Target, a bacterial heme-binding protein: MAVEEPKFQVLAQDGGFEVRQYAPLIVAETWVEGDMDAASNKGFRAIADYIFGNNTSPQNQQSSKIAMTAPVTLEPQGQPTKLAMTAPVTVQPAAEAPGWVAAQRWRVQFVMPGQYTLAALPQPNNSAVTLREVPGKTVAVVTYSGFNTDSRIQTETQALLGWMQTRQLVAAGPAQLARYDPPWTLPFWRRNEIQIEIKAAGS

Starting minibinder, 71 residues: ENYEYLNTVVWYKRDISLEEARRLGREMRRRILRELNEQEGGWEFVSFEIFEAEMAGEDWYVVRLVFRRRR

This is the structural model for those sequences.
């Protein structure tokens, strides 16, 4: 069962590298202090709470559950349980950070299902969670699997930046890590991407 | 010495006993250590912690595993 992912068009592809044009979308996002692991856990929990009912509907001021895009599948004990969610969850260091390891503030985002307008989405009860429209953007991406050790994230980020340089692509902001699987998926099966927004043509 | 750390978690629904979750966590620790060393050599196990959490409307045992490697 596939979960809903943000829509994009592939503009260029070279092995594990892509340039994508993303359509506009809505995110739930939160800023978290700490290292990347702490930020990922706290940010994911805050946004998951919003998705599963920690919200108030603007029409009747009651909490509502936001629909998942795929059926929930339960598996035998001792294996990760698959739950349907939109993908990916992204984690990005604050723009002032000198890099992944030194960052102390992180933006965590989760894409809202495409059927909702901003006006139709319920309001987060947690003031740390905000909803935001994101315009279409062009993004350079490298896809990989395996563990997100500091060394692996740095290596993949440097590879993507090098590839971008050969194509004259200019970064518009910090890299972000996209995780396409929920936290209960086994670590060695997870799909990961490093993503860097690039400046529009004619900059 | 300067170390790189990896904190990772494995989730088990609380349909099983704590003892069973701990056993599965120890098995997963060994598997994760093997896979880490295949990706990048030099990893060693540091700590195992298990606790309870609620996520996505479900109750879970969460096994937190910490590994490290010399830089």

The site lay across helices and loops of the target. One stretch ran from Gly146 to Arg152, with Phe147 beside several polar residues. A largely hydrophobic loop ran from Pro183 to Arg190, and a helical surface carried Asp37, Asn41, Phe44, Arg45, Ala48 and Phe52. All structures and binding effects here were computed, not measured. Each design was made from the template, the best binder up to that point, and compared with it.

Design 1 swapped Glu4 to Thr and Arg69 to Ser, and computed binding went down sharply. In the template, Glu4 on the first strand lay against the target's Asp150 and Ser151, hydrogen bonding to their backbone and to the Ser151 side chain. Arg69, on the third strand, also bonded to that serine. The variant could not be placed reliably on the target. Losing this polar network was a plausible cause, though the two swaps could not be separated.

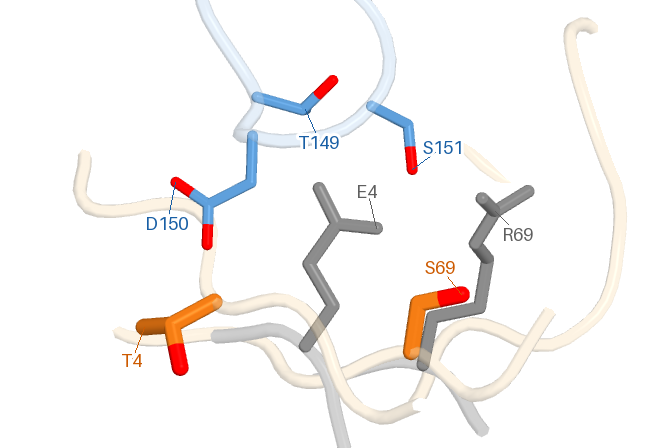
Glu4 to Thr and Arg69 to Ser, overlaid on the earlier pose near target Thr149, Asp150 and Ser151, with old side chains gray, new ones orange and target residues blue. Each close-up shows one of several predicted models, with close polar atoms joined by dashes; the description keeps to bonds found in a majority of the models.

Design 2, Val9 to His, came out ahead in the prediction. On the first strand, valine had only grazed the target's Pro183 and Arg190. Histidine brushed these as well as Asn41 and Pro187, and the binder's Ile32 gained contact with target Phe188. The larger side chain may have adjusted the fit, but such light contacts did not clearly explain the gain. This design became the template.

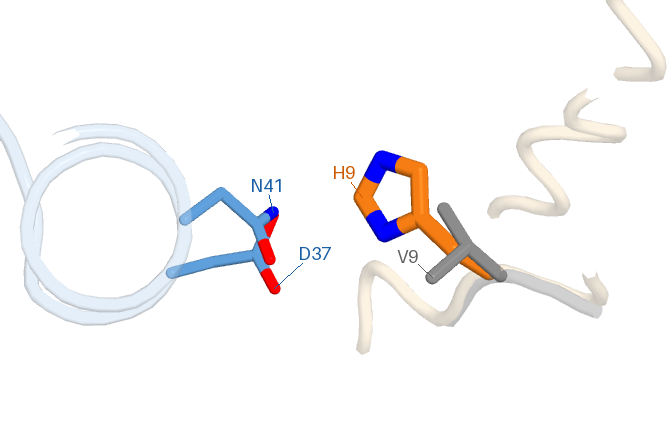
Val9 to His, with target Asp37 and Asn41.

Design 3 combined Leu6 to Ser with Leu36 to Gly and fell far behind in the prediction. Leu6 on the first strand and Leu36 on the helix had both rested on target Phe147, with Leu6 also reaching Thr149. No dependable pose emerged for the variant. The swaps probably stripped the hydrophobic cover from Phe147, and glycine may also have weakened the helix.

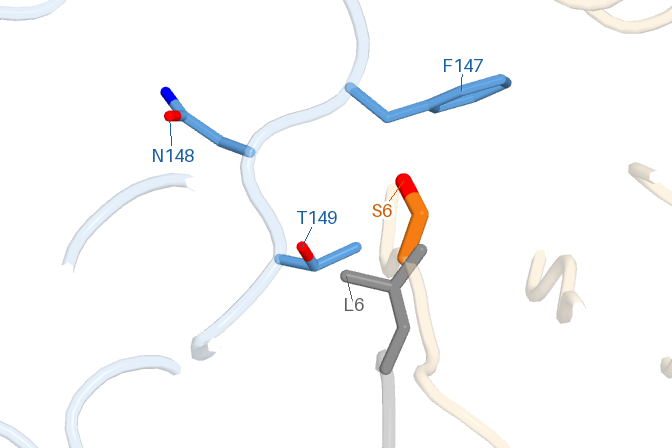
Leu6 to Ser, with target Phe147, Asn148 and Thr149.

With Glu4 to Gln in design 4, computed binding went down. The neutral amide removed a negative charge close to target Asp150, which might have been expected to help. Glutamine kept the hydrogen bonds to target Ser151, however, while losing the bond to the Asp150 backbone and the close fit against both residues. The binder's Gln39 also stopped resting on target Phe147. These losses apparently outweighed any relief from repulsion.

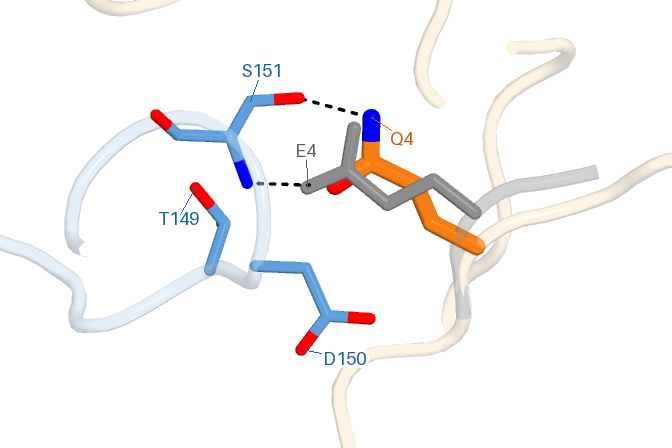
Glu4 to Gln, beside target Thr149, Asp150 and Ser151.

Design 5 swapped Ala53 to Asp and Glu54 to Asp, and computed binding went up. Both sat on the second strand. Ala53 had made no lasting contact, whereas Asp53 formed a salt bridge with target Arg45. Residue 54 only skimmed that arginine before and after, and the binder's Ile32 gained contact with target Pro187. The new charge pair was the likeliest explanation, although neither swap was tested alone. Both were carried forward.

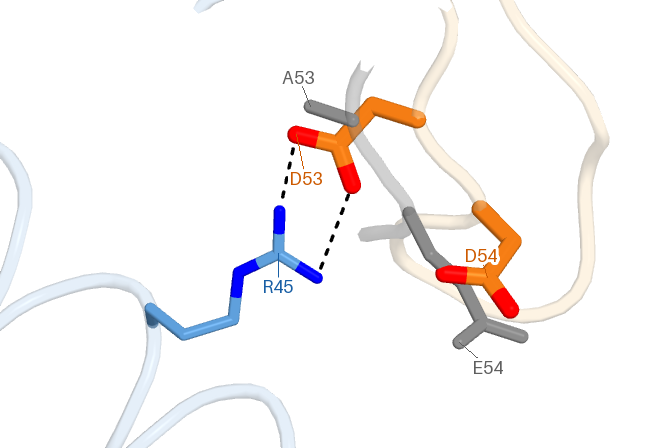
Ala53 to Asp and Glu54 to Asp, with target Arg45.

Design 6, Trp11 to Tyr, came out about level in the prediction. At this first-strand position, either ring lay against the target's Pro183 and Trp184. Tyrosine lost the hydrogen bond to the Pro183 backbone, and the binder's Ile32 lost its contact with target Pro187. Aromatic packing seemed to matter more here than the bond. The template kept Trp11.

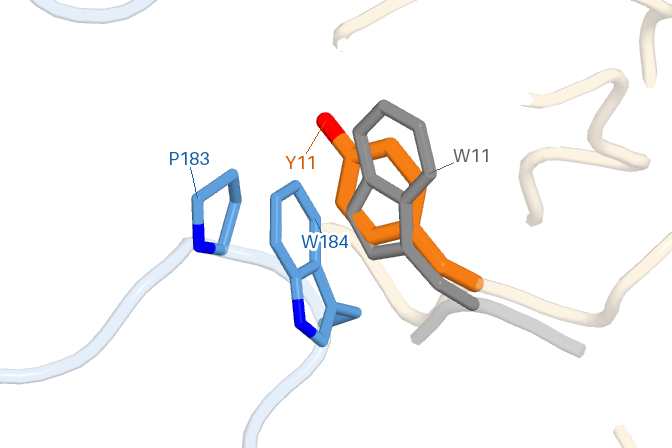
Trp11 to Tyr, beside target Pro183 and Trp184.

Leu6 to Tyr put design 7 ahead in the prediction. Tyrosine preserved leucine's contacts with target Phe147 and Thr149 and extended them to Asn148. A broad ring with a polar tip plausibly suited this loop, where an aromatic residue adjoined polar ones. Tyr6 joined the template.

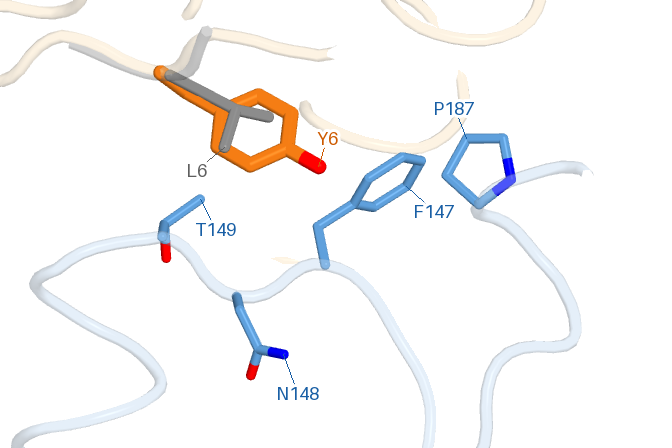
Leu6 to Tyr, with target Phe147, Asn148, Thr149 and Pro187.

In design 8, Met55 to Glu sent computed binding down. From the second strand, methionine had nestled against the target's Phe44, Arg45 and Trp184. Glutamate exchanged that packing for a salt bridge with Arg45. The backbone of binder Asp54 lost its hydrogen bond to the same arginine, while binder Thr8 picked up contact with target Pro187. A charge pair appeared to be a poor substitute for nonpolar contact with the aromatic rings.

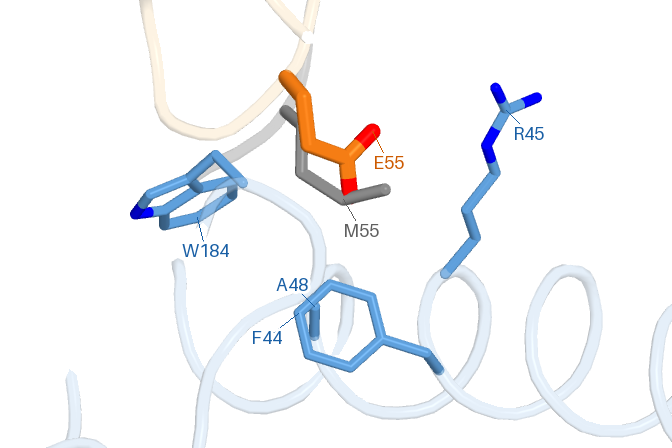
Met55 to Glu, among target Phe44, Arg45, Ala48 and Trp184.

Design 9 swapped Gln39 to Glu and came out behind in the prediction. Gln39, on the helix, had leaned on target Phe147 and hydrogen bonded to its backbone and to Arg152. Glutamate made only a salt bridge with Arg152, and the binder's neighbouring Glu40 lost its hold on target Thr149 and the Arg152 backbone. An amide can donate a hydrogen bond where a carboxylate cannot, which may be why glutamine fitted better.

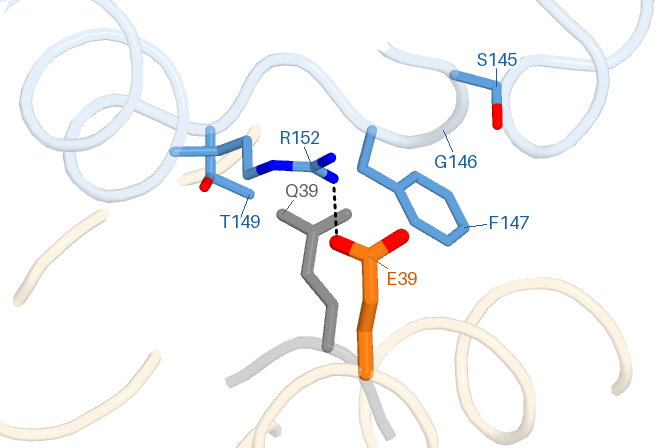
Gln39 to Glu, with target Ser145, Gly146, Phe147, Thr149 and Arg152.

After Glu4 to Asp in design 10, computed binding went down steeply. Aspartate kept the hydrogen bonds to target Asp150 and Ser151 but no longer packed against Asp150, whose like charge remained close. The binder's Gln39 lost its bonds to target Phe147 and Arg152, and its Glu40 lost the bond to Thr149. Binder Tyr5 gained a backbone bond to target Asp150, and binder Met55 reached target Ala48, without making up the difference. The shorter side chain may have pulled the binder out of its earlier alignment.

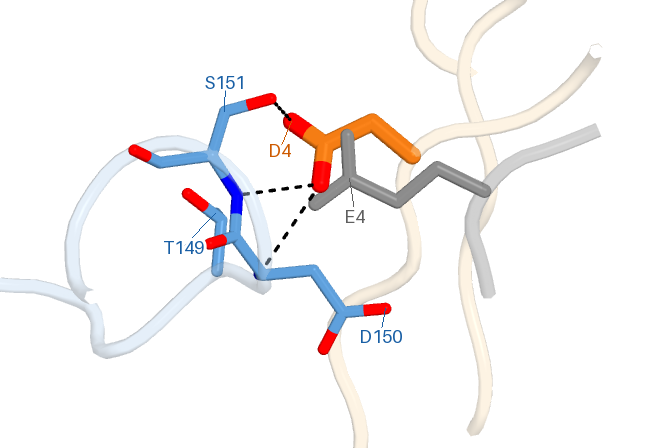
Glu4 to Asp, near target Thr149, Asp150 and Ser151.

Design 11 paired Trp11 to Tyr with Gln39 to Glu and finished behind in the prediction. Tyr11 again lacked the bond to the target's Pro183 backbone. Glu39 again bridged to target Arg152 while binder Glu40 lost its contacts, although binder Met55 now touched target Pro183. Judging from the single swaps, Glu39 probably accounted for the decline.

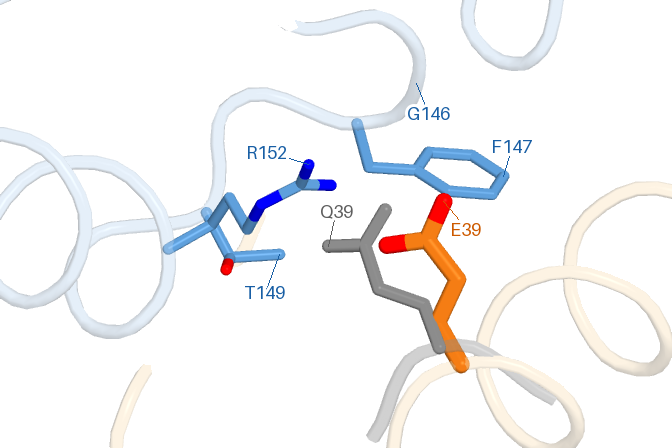
Gln39 to Glu, with target Gly146, Phe147, Thr149 and Arg152.

Design 12 carried Glu35 to Trp, and its computed binding went down. On the helix, tryptophan retained glutamate's contacts with target Phe147 and Phe188 and added Trp189. Binder Asp54 gained a salt bridge with target Arg45, while binder Glu40 stopped packing against target Thr149. The bulky ring may have disturbed the nearby fit, but the contacts gave no clear explanation.

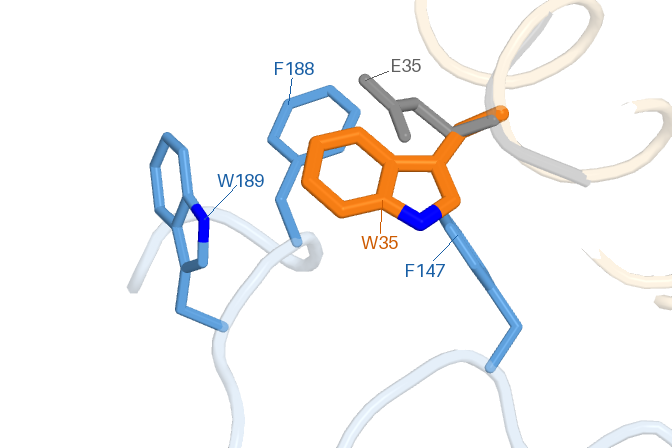
Glu35 to Trp, beside target Phe147, Phe188 and Trp189.

Glu4 to Asn together with Leu36 to Val left design 13 behind in the prediction. Val36 still reached target Phe147, but Asn4 made no stable contact, and the salt bridge between binder Arg71 and target Asp150 disappeared. The visible losses centred on position 4, though a contribution from the smaller valine could not be excluded.

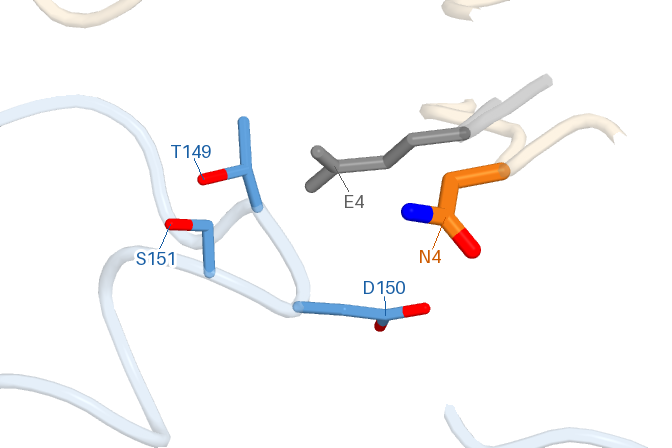
Glu4 to Asn, with target Thr149, Asp150 and Ser151.

Design 14, Met55 to Asp, came out far behind in the prediction. Like glutamate, aspartate bridged to target Arg45 and gave up methionine's packing. The binder also lost hydrogen bonds from Trp11 to target Pro183 and from the Asp54 backbone to Arg45, along with the contact between its Ile32 and target Phe188. With even less nonpolar surface than glutamate, aspartate presumably filled this space more poorly still.

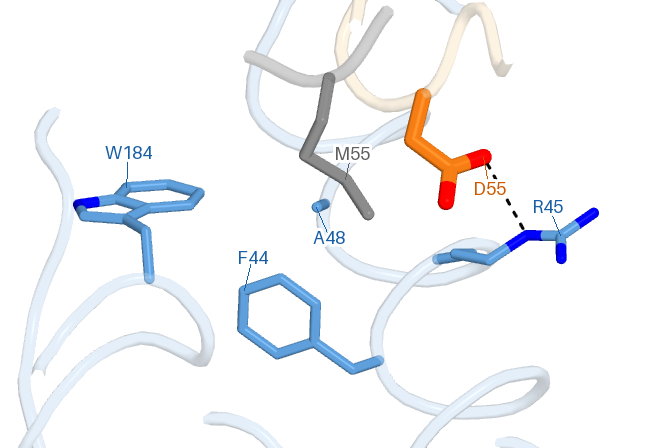
Met55 to Asp, among target Phe44, Arg45, Ala48 and Trp184.

In design 15, the swap was Glu40 to Val, and computed binding went down. From the loop after the helix, Glu40 had lain against target Thr149 and hydrogen bonded to it and to the Arg152 backbone. Valine, short and nonpolar, kept none of this. The binder's Arg69 and Arg71 also lost their links to target Ser151 and Asp150, suggesting that Glu40 helped steady the wider polar network.

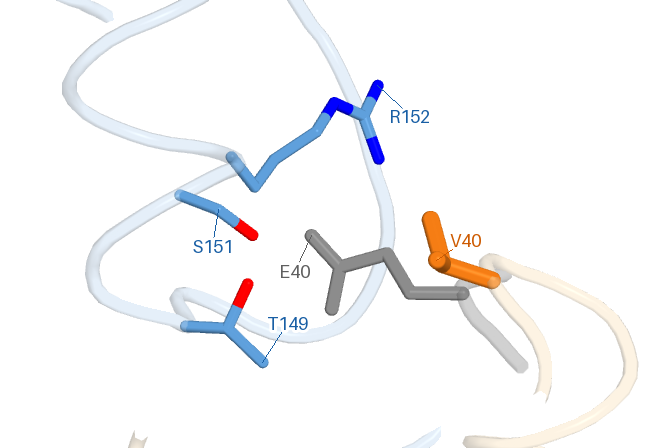
Glu40 to Val, near target Thr149, Ser151 and Arg152.

The best overall was design 7, carrying Leu6 to Tyr, Val9 to His, Ala53 to Asp and Glu54 to Asp. It came out far ahead of the start in the prediction, with a confidently modelled interface.

Final sequence: ENYEYYNTHVWYKRDISLEEARRLGREMRRRILRELNEQEGGWEFVSFEIFEDDMAGEDWYVVRLVFRRRR

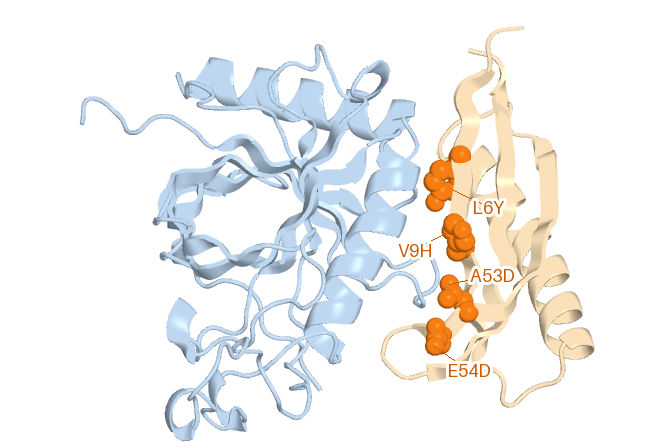
The final complex, with the target pale blue, the binder pale orange and side chains that differ from the start as orange spheres.

The predictions favored a binder that covered the target's aromatic residues with nonpolar surface. Binder Tyr6, Ile32 and Leu36 gathered around target Phe147, while binder Met28 and Ile32 met target Phe188. An aromatic ring at position 11, either Trp or Tyr, suited target Pro183 and Trp184, and methionine at 55 spanned target Phe44, Arg45 and Trp184. Histidine was preferred to valine at 9, for unclear reasons.

At the polar contacts, the predictions favored Glu4, Gln39 and Glu40, accompanied by Arg69 and Arg71, facing the target stretch from Phe147 to Arg152. They also favored the aspartate pair at 53 and 54 beside target Arg45. They went against trading existing packing for a salt bridge at 39 or 55, shortening or neutralizing Glu4, shrinking positions 6 and 36 together, and placing tryptophan at 35 or valine at 40.